The surface this binder covers is a shallow, mostly greasy patch on acetate–CoA ligase [ADP-forming] I from Cyberlindnera; the sequence shown may be only one domain of that enzyme. Helices and glycine-rich loops meet there. The loops offer exposed backbone for hydrogen bonding, and charged residues sit towards the edges. All structures and outcomes below are computed, best read as a model's reasonable guesses and not as measurements.

Target sequence: MAFFTPQRVYAVLGASTNPSKFGNIITNWYINHSLPAIPVNPTSSEILTLKTSPTLTDAIKTAYAEHPDIDGISVSVVTPPQISKKAMEDLGKEVKSVWFQPGSYDQESIDIAKSKGVEVIAGGKCILVLGESMMTAAKL

The starting binder is a 91-residue helical minibinder.

Starting binder sequence: SEEERFDKFFNNFNFSAFSSEFSEEEDPEFGAKFKKFAGKISSARTEESAERQIAVAEELLREASEKYRQFIEFFLWVLRRRLRILRRRSQ

Predicted starting complex, target first:
């Protein structure tokens, strides 16, 4: 499944309030491109004017409550590899694609996501570089 | 165009911002090398300078921990794309 579609909602797993952290920069990228994104952060209630969800499961619930007709969730993963792995173990069917940003994965995390039938982008590919071209290819 | 989008990213992105990801837990000597490398990526304006930065990145990879390795691999991808564009423009 493609990472970007017109009917997708996005989650930023590992979103951050700190402007120098990758999780903040990527959350801001979604805002700047007018994509519907839910920052996932266990302690903060708001990041860059967006209401957060404390877990990916809660973000999925929020996504469908706000957008009942979406085709699924795409996740930008910005957590340390150990946290990413646990999130991949618990992925629901609603998640169609996962993009592991630099620093967020190991081979085990990738293998777990793939075993669940999720489309995986990894290997040093970064949404800040490739995201706009992939949006254009998806006719966004 | 794709090339114009990449040029805007390359020229405006603060590659040094990632240094903060490492300050609390890192080998200070390697961290300093990484910070210097990240700070010079935007200066890759010629084939020669891009090639030099790629060589620096490859040398850093020999010493890098896994987290640094993933960021250095991302920077290599950026630099290699920059080099391809510079070579095409010189034709």
């Amino acid at each position: 499944m493609a990472f970007f579609t017109p009917q997708r909602v996005y989650a930023v797993l590992g979103a951050s309030t700190n402007p120098s952290k990758f999780g903040n920069i990527i959350t801001n990228w979604y805002i700047n491109h007018s994509l519907p994104a839910i920052p996932v952060n266990p302690t903060s209630s708001e990041i860059l004017t967006l209401k957060t969800s404390p877990t990916l499961t809660d973000a999925i619930k929020t996504a469908y409550a706000e957008h009942p007709d979406i085709d699924g969730i795409s996740v930008s993963v910005v957590t340390p590899p150990q946290i990413s792995k646990k999130a991949m173990e618990d992925l629901g069917k609603e998640v169609k694609s996962v993009w592991f940003q630099p620093g967020s994965y190991d081979q085990e995390s990738i293998d777990i996501a793939k075993s669940k039938g999720v489309e995986v982008i990894a290997g040093g590919k970064c949404i800040l570089v490739l995201g706009e071209s992939m949006m254009t290819a998806a006719k966004l | 165009s794709e090339e114009e989008r990449f040029d805007k990213f390359f020229n405006n992105f603060n590659f040094s911002a990632f240094s903060s990801e490492f300050s609390e837990e890192e080998d200070p000597e390697f961290g300093a090398k990484f910070k210097k490398f990240a700070g010079k990526i935007s200066s890759a304006r010629t084939e020669e300078s891009a090639e030099r930065q790629i060589a620096v990145a490859e040398e850093l990879l020999r010493e890098a921990s896994e987290k640094y390795r993933q960021f250095i691999e991302f920077f290599l991808w950026v630099l290699r794309r920059r080099l391809r564009i510079l070579r095409r423009r010189s034709q």

On the target, F22, P102, C126, L128 and V129 form the greasy part of the patch, G103, S104 and Y105 form a loop beside it, and E132 and S133 lie further along a helix. The starting binder met this surface with three of its helices. Helix 1 placed E2, R5, F6 and F9 along the target helix, followed by F13 in a loop. Helix 2 brought F18, S20 and E21 to the stretch around target S20 and F22. Helix 5 supplied Q70, F71, F74 and W77.

## E21D/F71L

Both substitutions faced target F22. On helix 2, binder E21 hydrogen-bonded to the F22 backbone; on helix 5, F71 sat against F22, P102 and G103. Variant E21D/F71L had a lower predicted affinity than the best design so far, which stayed unchanged. The new contacts could not be modelled with confidence. Leucine lacks phenylalanine's flat ring and aspartate is shorter than glutamate, so either change may have cost contact.

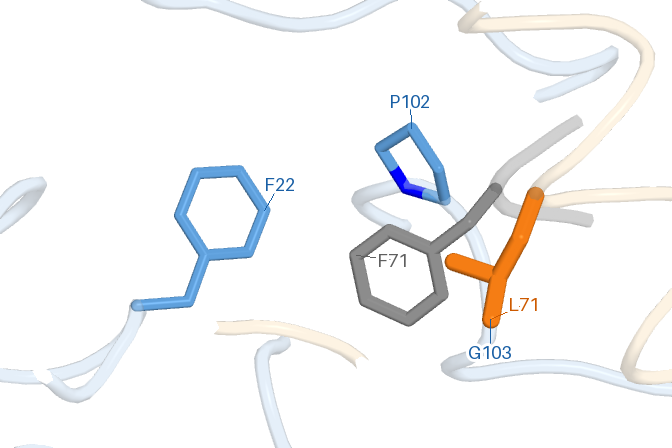
Close-up of F71L near target residues F22, P102 and G103, with the old side chain gray, the new one orange and the target blue. Throughout, dashed lines are the polar contacts of just the one model drawn; a bond that most other predictions lack is treated as absent in the text.

## F74Y/W77M

These substitutions lay one turn apart on helix 5. F74 filled the space between P102, C126 and V129, while W77 covered V129 and L130. Relative to the best design so far, F74Y/W77M was predicted to strongly disfavor complex formation, and it was dropped. No reliable placement emerged for either new side chain. A likely reason is that tyrosine brought a polar hydroxyl into a greasy site, though the loss of tryptophan's bulk could equally be to blame.

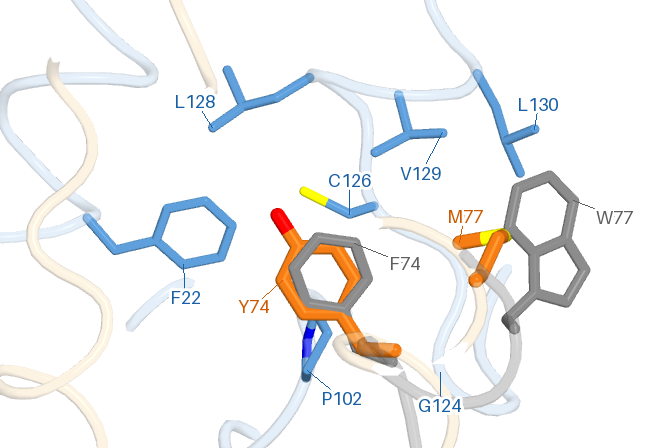
Close-up of F74Y and W77M beside target residues P102, C126, V129 and L130.

## E21S/Q70E

E21 again gave up its hydrogen bond to the F22 backbone, this time to serine. On helix 5, Q70 had rested on P102, G103 and Y105 and hydrogen-bonded to the backbone of G103, S104 and Y105. The pair was predicted to render the binder far less potent at binding the target, so the earlier design was kept. The variant's own contacts were too uncertain to read. Q70E put a negative charge where a neutral side chain had served, which may have suited this loop poorly.

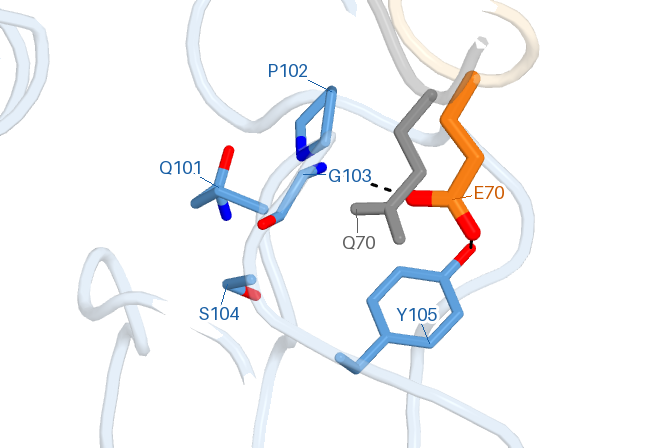
Close-up of Q70E beside the target loop at P102, G103, S104 and Y105.

## F6Y/Q70M

F6, on helix 1, touched V129. Q70 was the same loop-binding glutamine as before, now replaced by methionine. The computed verdict on F6Y/Q70M was destabilizing for binding, and the best design so far held its place. The model gave no trustworthy view of the new contacts. Methionine's side chain cannot replace glutamine's hydrogen bonds to the loop backbone, a plausible cause, but F6Y was never separated from it.

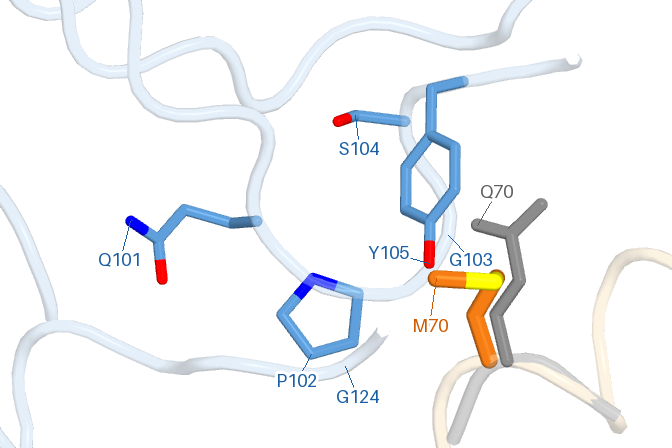
Close-up of Q70M, laid onto the earlier design's pose, near target residues P102, G103, S104 and Y105.

## E66D

E66 sat on helix 5, one turn before Q70, and made only glancing contact with Y105. Under E66D, predicted affinity for the target held steady, and the substitution was not carried forward. D66 made no lasting contact with the target. Since the original contact was so slight, losing it probably cost little.

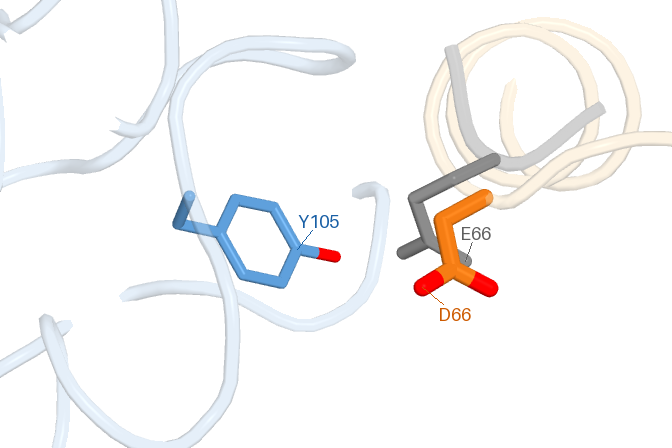
Close-up of E66D near target residue Y105.

## R5H/E21Q/F71A

This variant touched three contact positions at once. R5 on helix 1 lay against E132, E21 bonded to the F22 backbone, and F71 covered F22, P102 and G103. With R5H/E21Q/F71A introduced, binding to the target was predicted to weaken, and the variant was set aside. Its contacts were not confidently resolved. Alanine is far smaller than phenylalanine, so F71A probably left a gap, but the three effects cannot be separated.

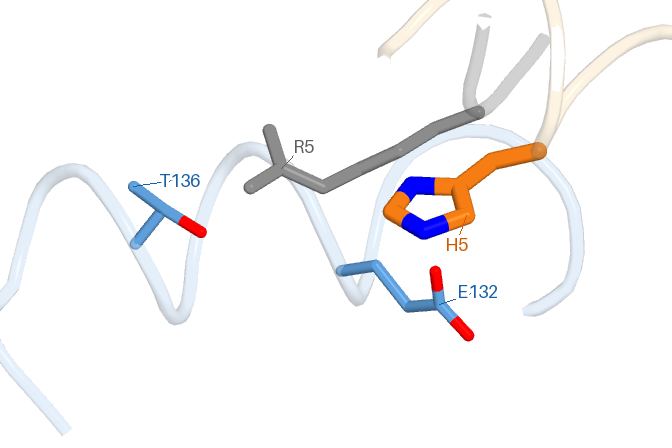
Close-up of R5H near target residues E132 and T136.

## F9M/F13S/E21R

F9 touched L128 and V129, and F13, in the loop after helix 1, also touched L128. E21 held its usual bond to the F22 backbone. Variant F9M/F13S/E21R had a lower predicted affinity than the best design so far, which therefore stood. Where the new side chains settled was unclear. One likely problem is charge: E21R set a positive side chain near the target's own K21. Losing two aromatic rings may also have mattered.

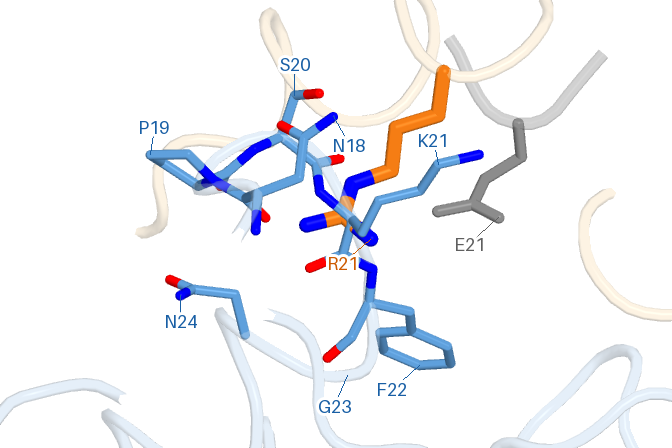
Close-up of E21R, laid onto the earlier design's pose, near target residues K21 and F22.

## F74Y/V78L

F74 sat among P102, C126 and V129, and its helix 5 neighbor V78 only grazed V129. Relative to the best design so far, F74Y/V78L was predicted to disfavor complex formation, and it went no further. The modelled contacts were again too uncertain to use. As in the earlier variant with tyrosine here, an added hydroxyl in a greasy site is a reasonable suspect, but V78L changed at the same time.

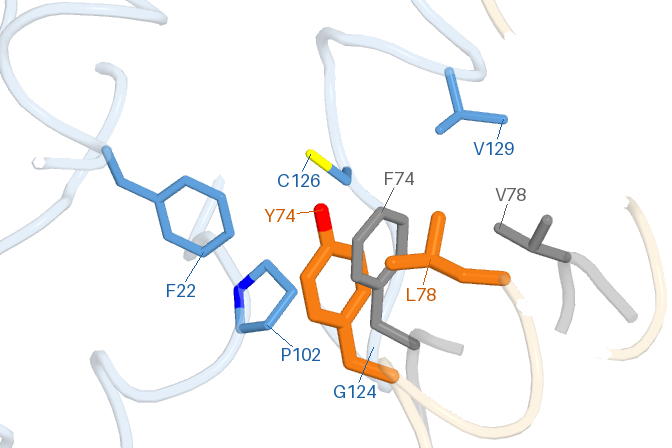
Close-up of F74Y and V78L near target residues P102, C126 and V129.

## R5L/F13W

R5 lay against E132, and F13 against L128. The substitutions replaced a positive side chain with a greasy one and a phenylalanine with the larger tryptophan. Together they were predicted to render the binder less potent at binding the target, and neither was kept. No dependable contacts were modelled. Leucine cannot answer the negative charge of E132, which may be part of the reason.

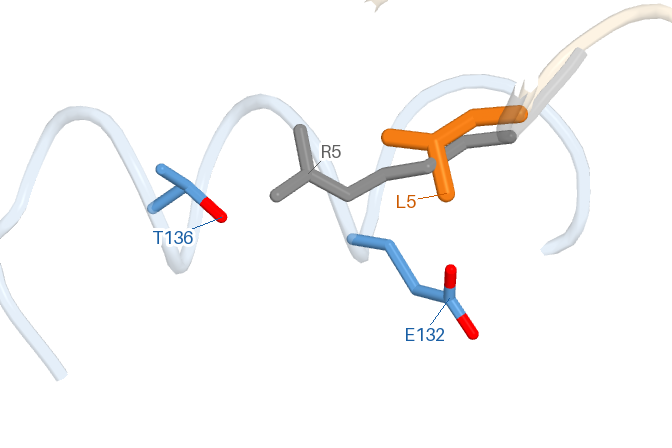
Close-up of R5L near target residues E132 and T136.

## F74L

Here F74, which touched P102, C126 and V129, was changed alone. The computed verdict was neutral for binding, and the best design so far kept its phenylalanine. L74 touched G124, C126 and V129. Elsewhere, E21 now also touched target F22, while F6 let go of V129. Leucine is greasy like phenylalanine, which probably explains why the site tolerated it.

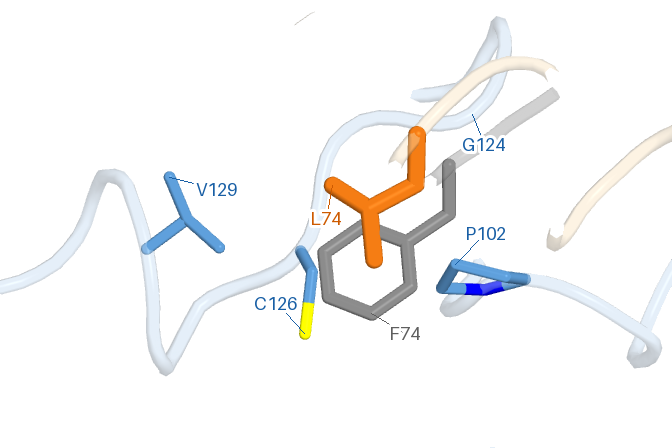
Close-up of F74L among target residues P102, G124, C126 and V129.

## F18L/Q70S

F18, on helix 2, rested on target F22. Q70 contacted P102, G103 and Y105 and bonded to the loop backbone from G103 to Y105. Under F18L/Q70S, predicted affinity for the target went up sharply, and this variant became the best design so far. L18 stayed on F22. S70 still touched P102 and Y105 and kept its bond to the G103 backbone. F13 also reached F22, although E66 came close to the like-charged D106, and W77 lost V129. A small polar side chain may simply fit this loop better than a long one, but the two substitutions were not tested apart.

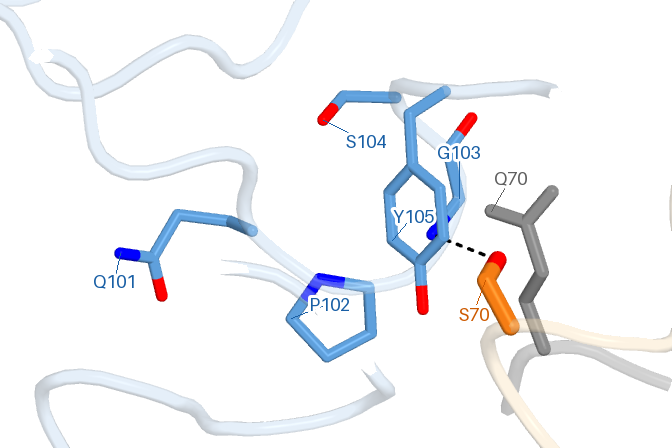
Close-up of Q70S beside the target loop at P102, G103, S104 and Y105.

## E2R/R45K/Q53F

Only E2 was at the interface, where it lay against S133 near the start of helix 1. R45 and Q53 made no lasting contact with the target. With E2R/R45K/Q53F introduced, binding to the target was predicted to improve, and all three substitutions were carried forward. R2 formed a salt bridge with E132 and a hydrogen bond to T136. Removing a negative charge from the neighborhood of E132 may have helped. K45 and F53 still touched nothing on the target, and their share is unknown.

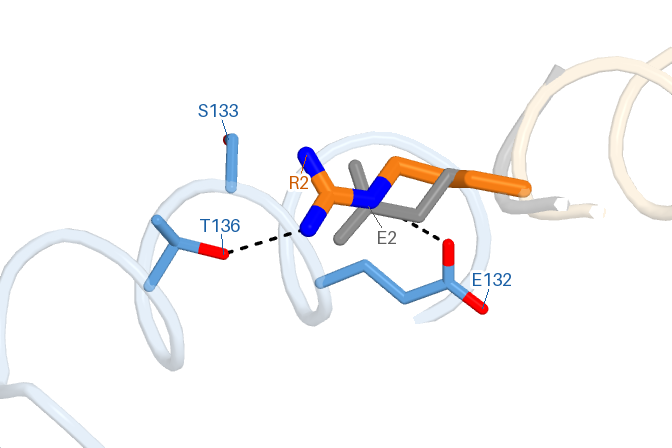
Close-up of E2R near target residues E132, S133 and T136, with the old binder laid onto the new pose.

## E66D/W77I

In the updated design, E66 touched D106 and hydrogen-bonded to the backbone of Q107, while W77 lay against G124, K125 and L130. Variant E66D/W77I had a predicted affinity similar to that of the best design so far, which was retained. D66 lost lasting contact with the target, whereas I77 kept G124 and K125. Isoleucine is smaller than tryptophan but still greasy, which may be enough at this position.

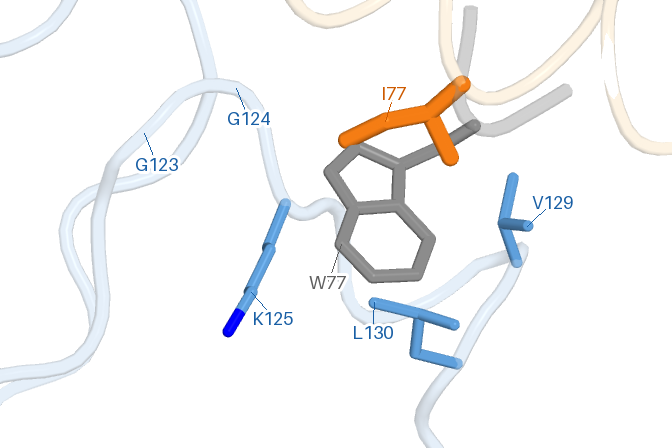
Close-up of W77I near target residues G124, K125 and L130.

## F9Y/E66Y

F9 touched L128 and V129, and E66 held D106 and the Q107 backbone. Relative to the best design so far, F9Y/E66Y was predicted to strongly disfavor complex formation, and it was rejected. Y9 kept L128 but lost V129. Y66 retained both of the old contacts, and E21 let go of K21. A hydroxyl on the greasy helix 1 face may have hurt, but these modest changes do not explain so large a drop.

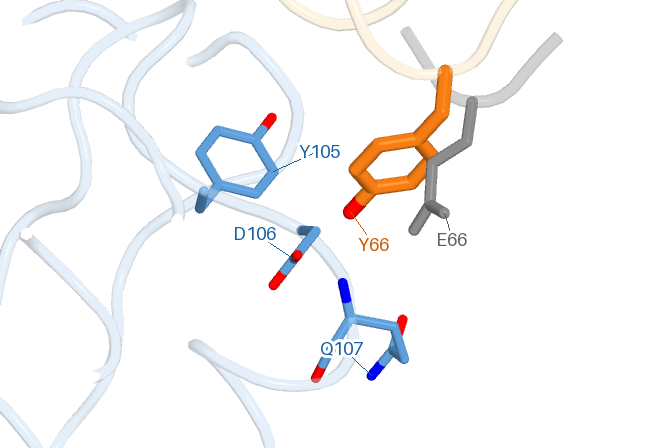
Close-up of E66Y near target residues Y105, D106 and Q107.

## A57L/W77I

A57, on helix 4, made no lasting contact with the target. W77 touched G124, K125 and L130, and isoleucine was tried there again with a different partner. The pair was predicted to render the binder more potent at binding the target, and both substitutions joined the best design so far. I77 again kept G124 and K125, L57 stayed clear of the target, and binder F22 gained contact with P80. The contacts do not show which substitution mattered.

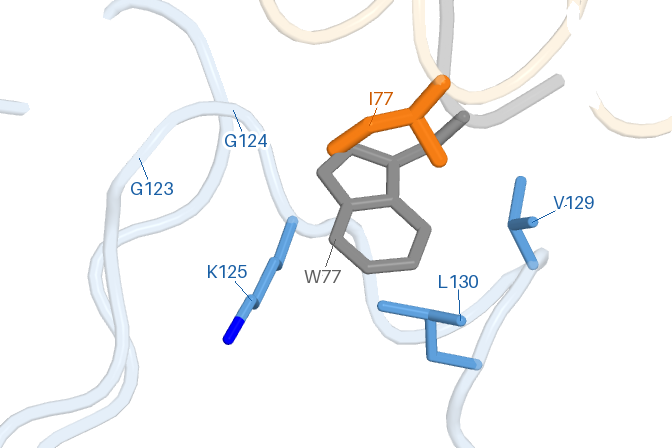
Close-up of W77I near target residues G124, K125 and L130.

## S19V

S19 sat on helix 2 beside L18 but made no lasting contact with the target. The computed verdict on S19V was stabilizing for binding, and valine was carried forward. V19 did not touch the target either, so the interface contacts offer no explanation.

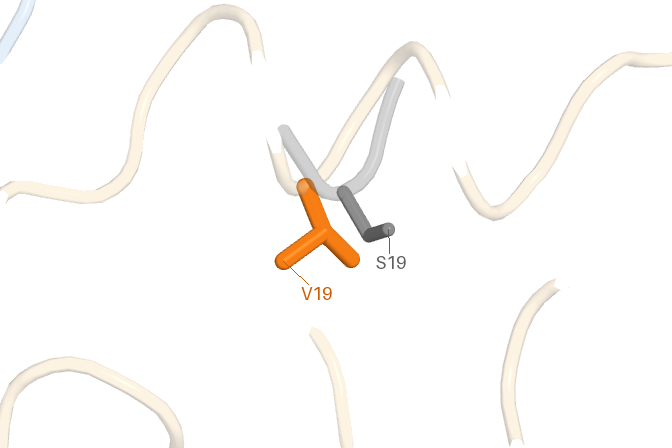
Close-up of S19V, where no target residue lies close enough to be drawn.

## R5Q

R5 lay against E132 and formed a salt bridge with it. Under R5Q, predicted affinity for the target held steady, and arginine stayed in the best design so far. Q5 replaced the salt bridge with a hydrogen bond to E132. Keeping a polar link to that residue may have been sufficient.

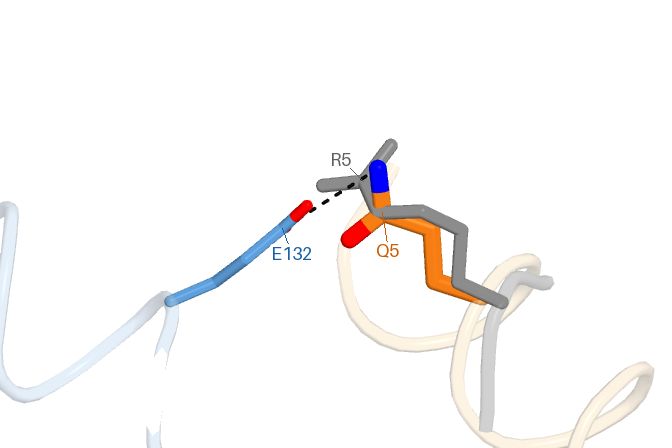
Close-up of R5Q near target residue E132.

## R2A/E24D

R2 rested on S133 and hydrogen-bonded to T136; E24, in a loop, had no lasting contact with the target. With R2A/E24D introduced, binding was predicted to stay about the same, and the variant was not adopted. Neither new side chain held on to the target. Alanine, like arginine, keeps negative charge away from E132, which may matter more than arginine's own contacts.

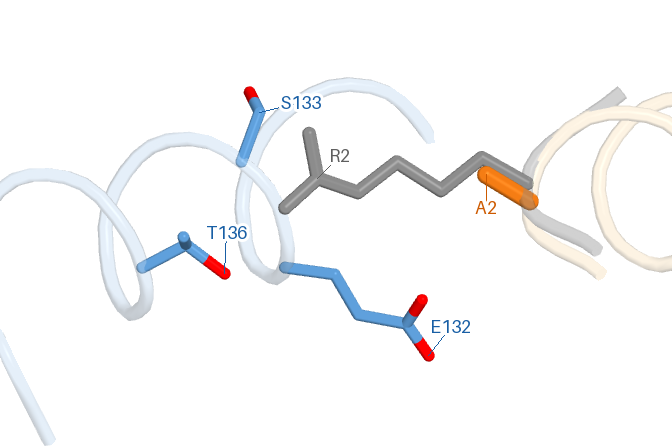
Close-up of R2A near target residues E132, S133 and T136.

## L18N/F71V

L18 rested on target F22, and F71 on G103. Variant L18N/F71V had a far lower predicted affinity than the best design so far and was discarded. The binder also settled differently on the target: N18 hydrogen-bonded to the backbone of G124 and C126 and touched V129, as did V71. The polar asparagine and the smaller valine probably anchored the original placement less well.

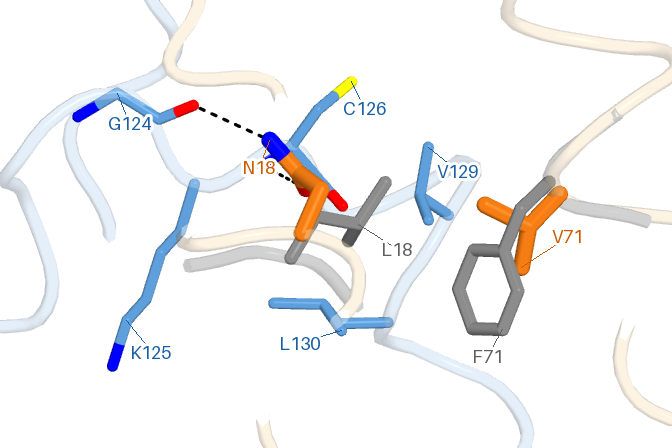
Close-up of L18N and F71V near target residues G124, C126 and V129, with the old binder laid onto the new pose.

## The best design overall

The S19V variant finished as the best design, with a predicted affinity far above that of the starting binder. It carried E2R, F18L, S19V, R45K, Q53F, A57L, Q70S and W77I.

Final binder sequence: SREERFDKFFNNFNFSALVSEFSEEEDPEFGAKFKKFAGKISSAKTEESAERFIAVLEELLREASEKYRSFIEFFLIVLRRRLRILRRRSQ

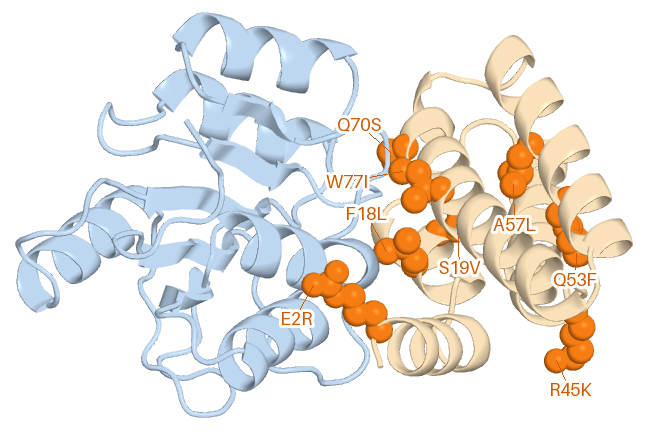
The whole final complex, with the target pale blue, the binder pale orange and the side chains that differ from the start shown as orange spheres.

## What this target wants from a binder

The predictions favored a greasy core with small or polar side chains around it. On helix 1, F6 and F9 covered V129 and L128, and F13 reached L128 and target F22. Every variant that altered these phenylalanines was predicted to be worse, though always with other changes present. On helix 2, leucine at position 18 served well against target F22, while asparagine appeared in a much weaker variant.

On helix 5, phenylalanine at position 71 looked worth keeping: leucine, alanine and valine all came in weaker variants, but never alone. Position 74 accepted phenylalanine or leucine, and tyrosine is best avoided there. Position 77 accepted isoleucine. Position 70 faced the G103 to Y105 loop, where serine was favored, while glutamate and methionine accompanied losses.

At the edges, position 5 wanted a polar partner for E132; arginine and glutamine were predicted to be equivalent. Position 2 seemed better without an acid, but did not need arginine. E21, bonded to the F22 backbone, was best left alone, since every variant that replaced it was weaker. E66 could shorten to aspartate at little predicted cost.

Positions away from the target deserve attention too. S19V helped on its own in the predictions, without touching the target. The substitutions at 45, 53 and 57 came with gains, but their separate contributions remain unknown.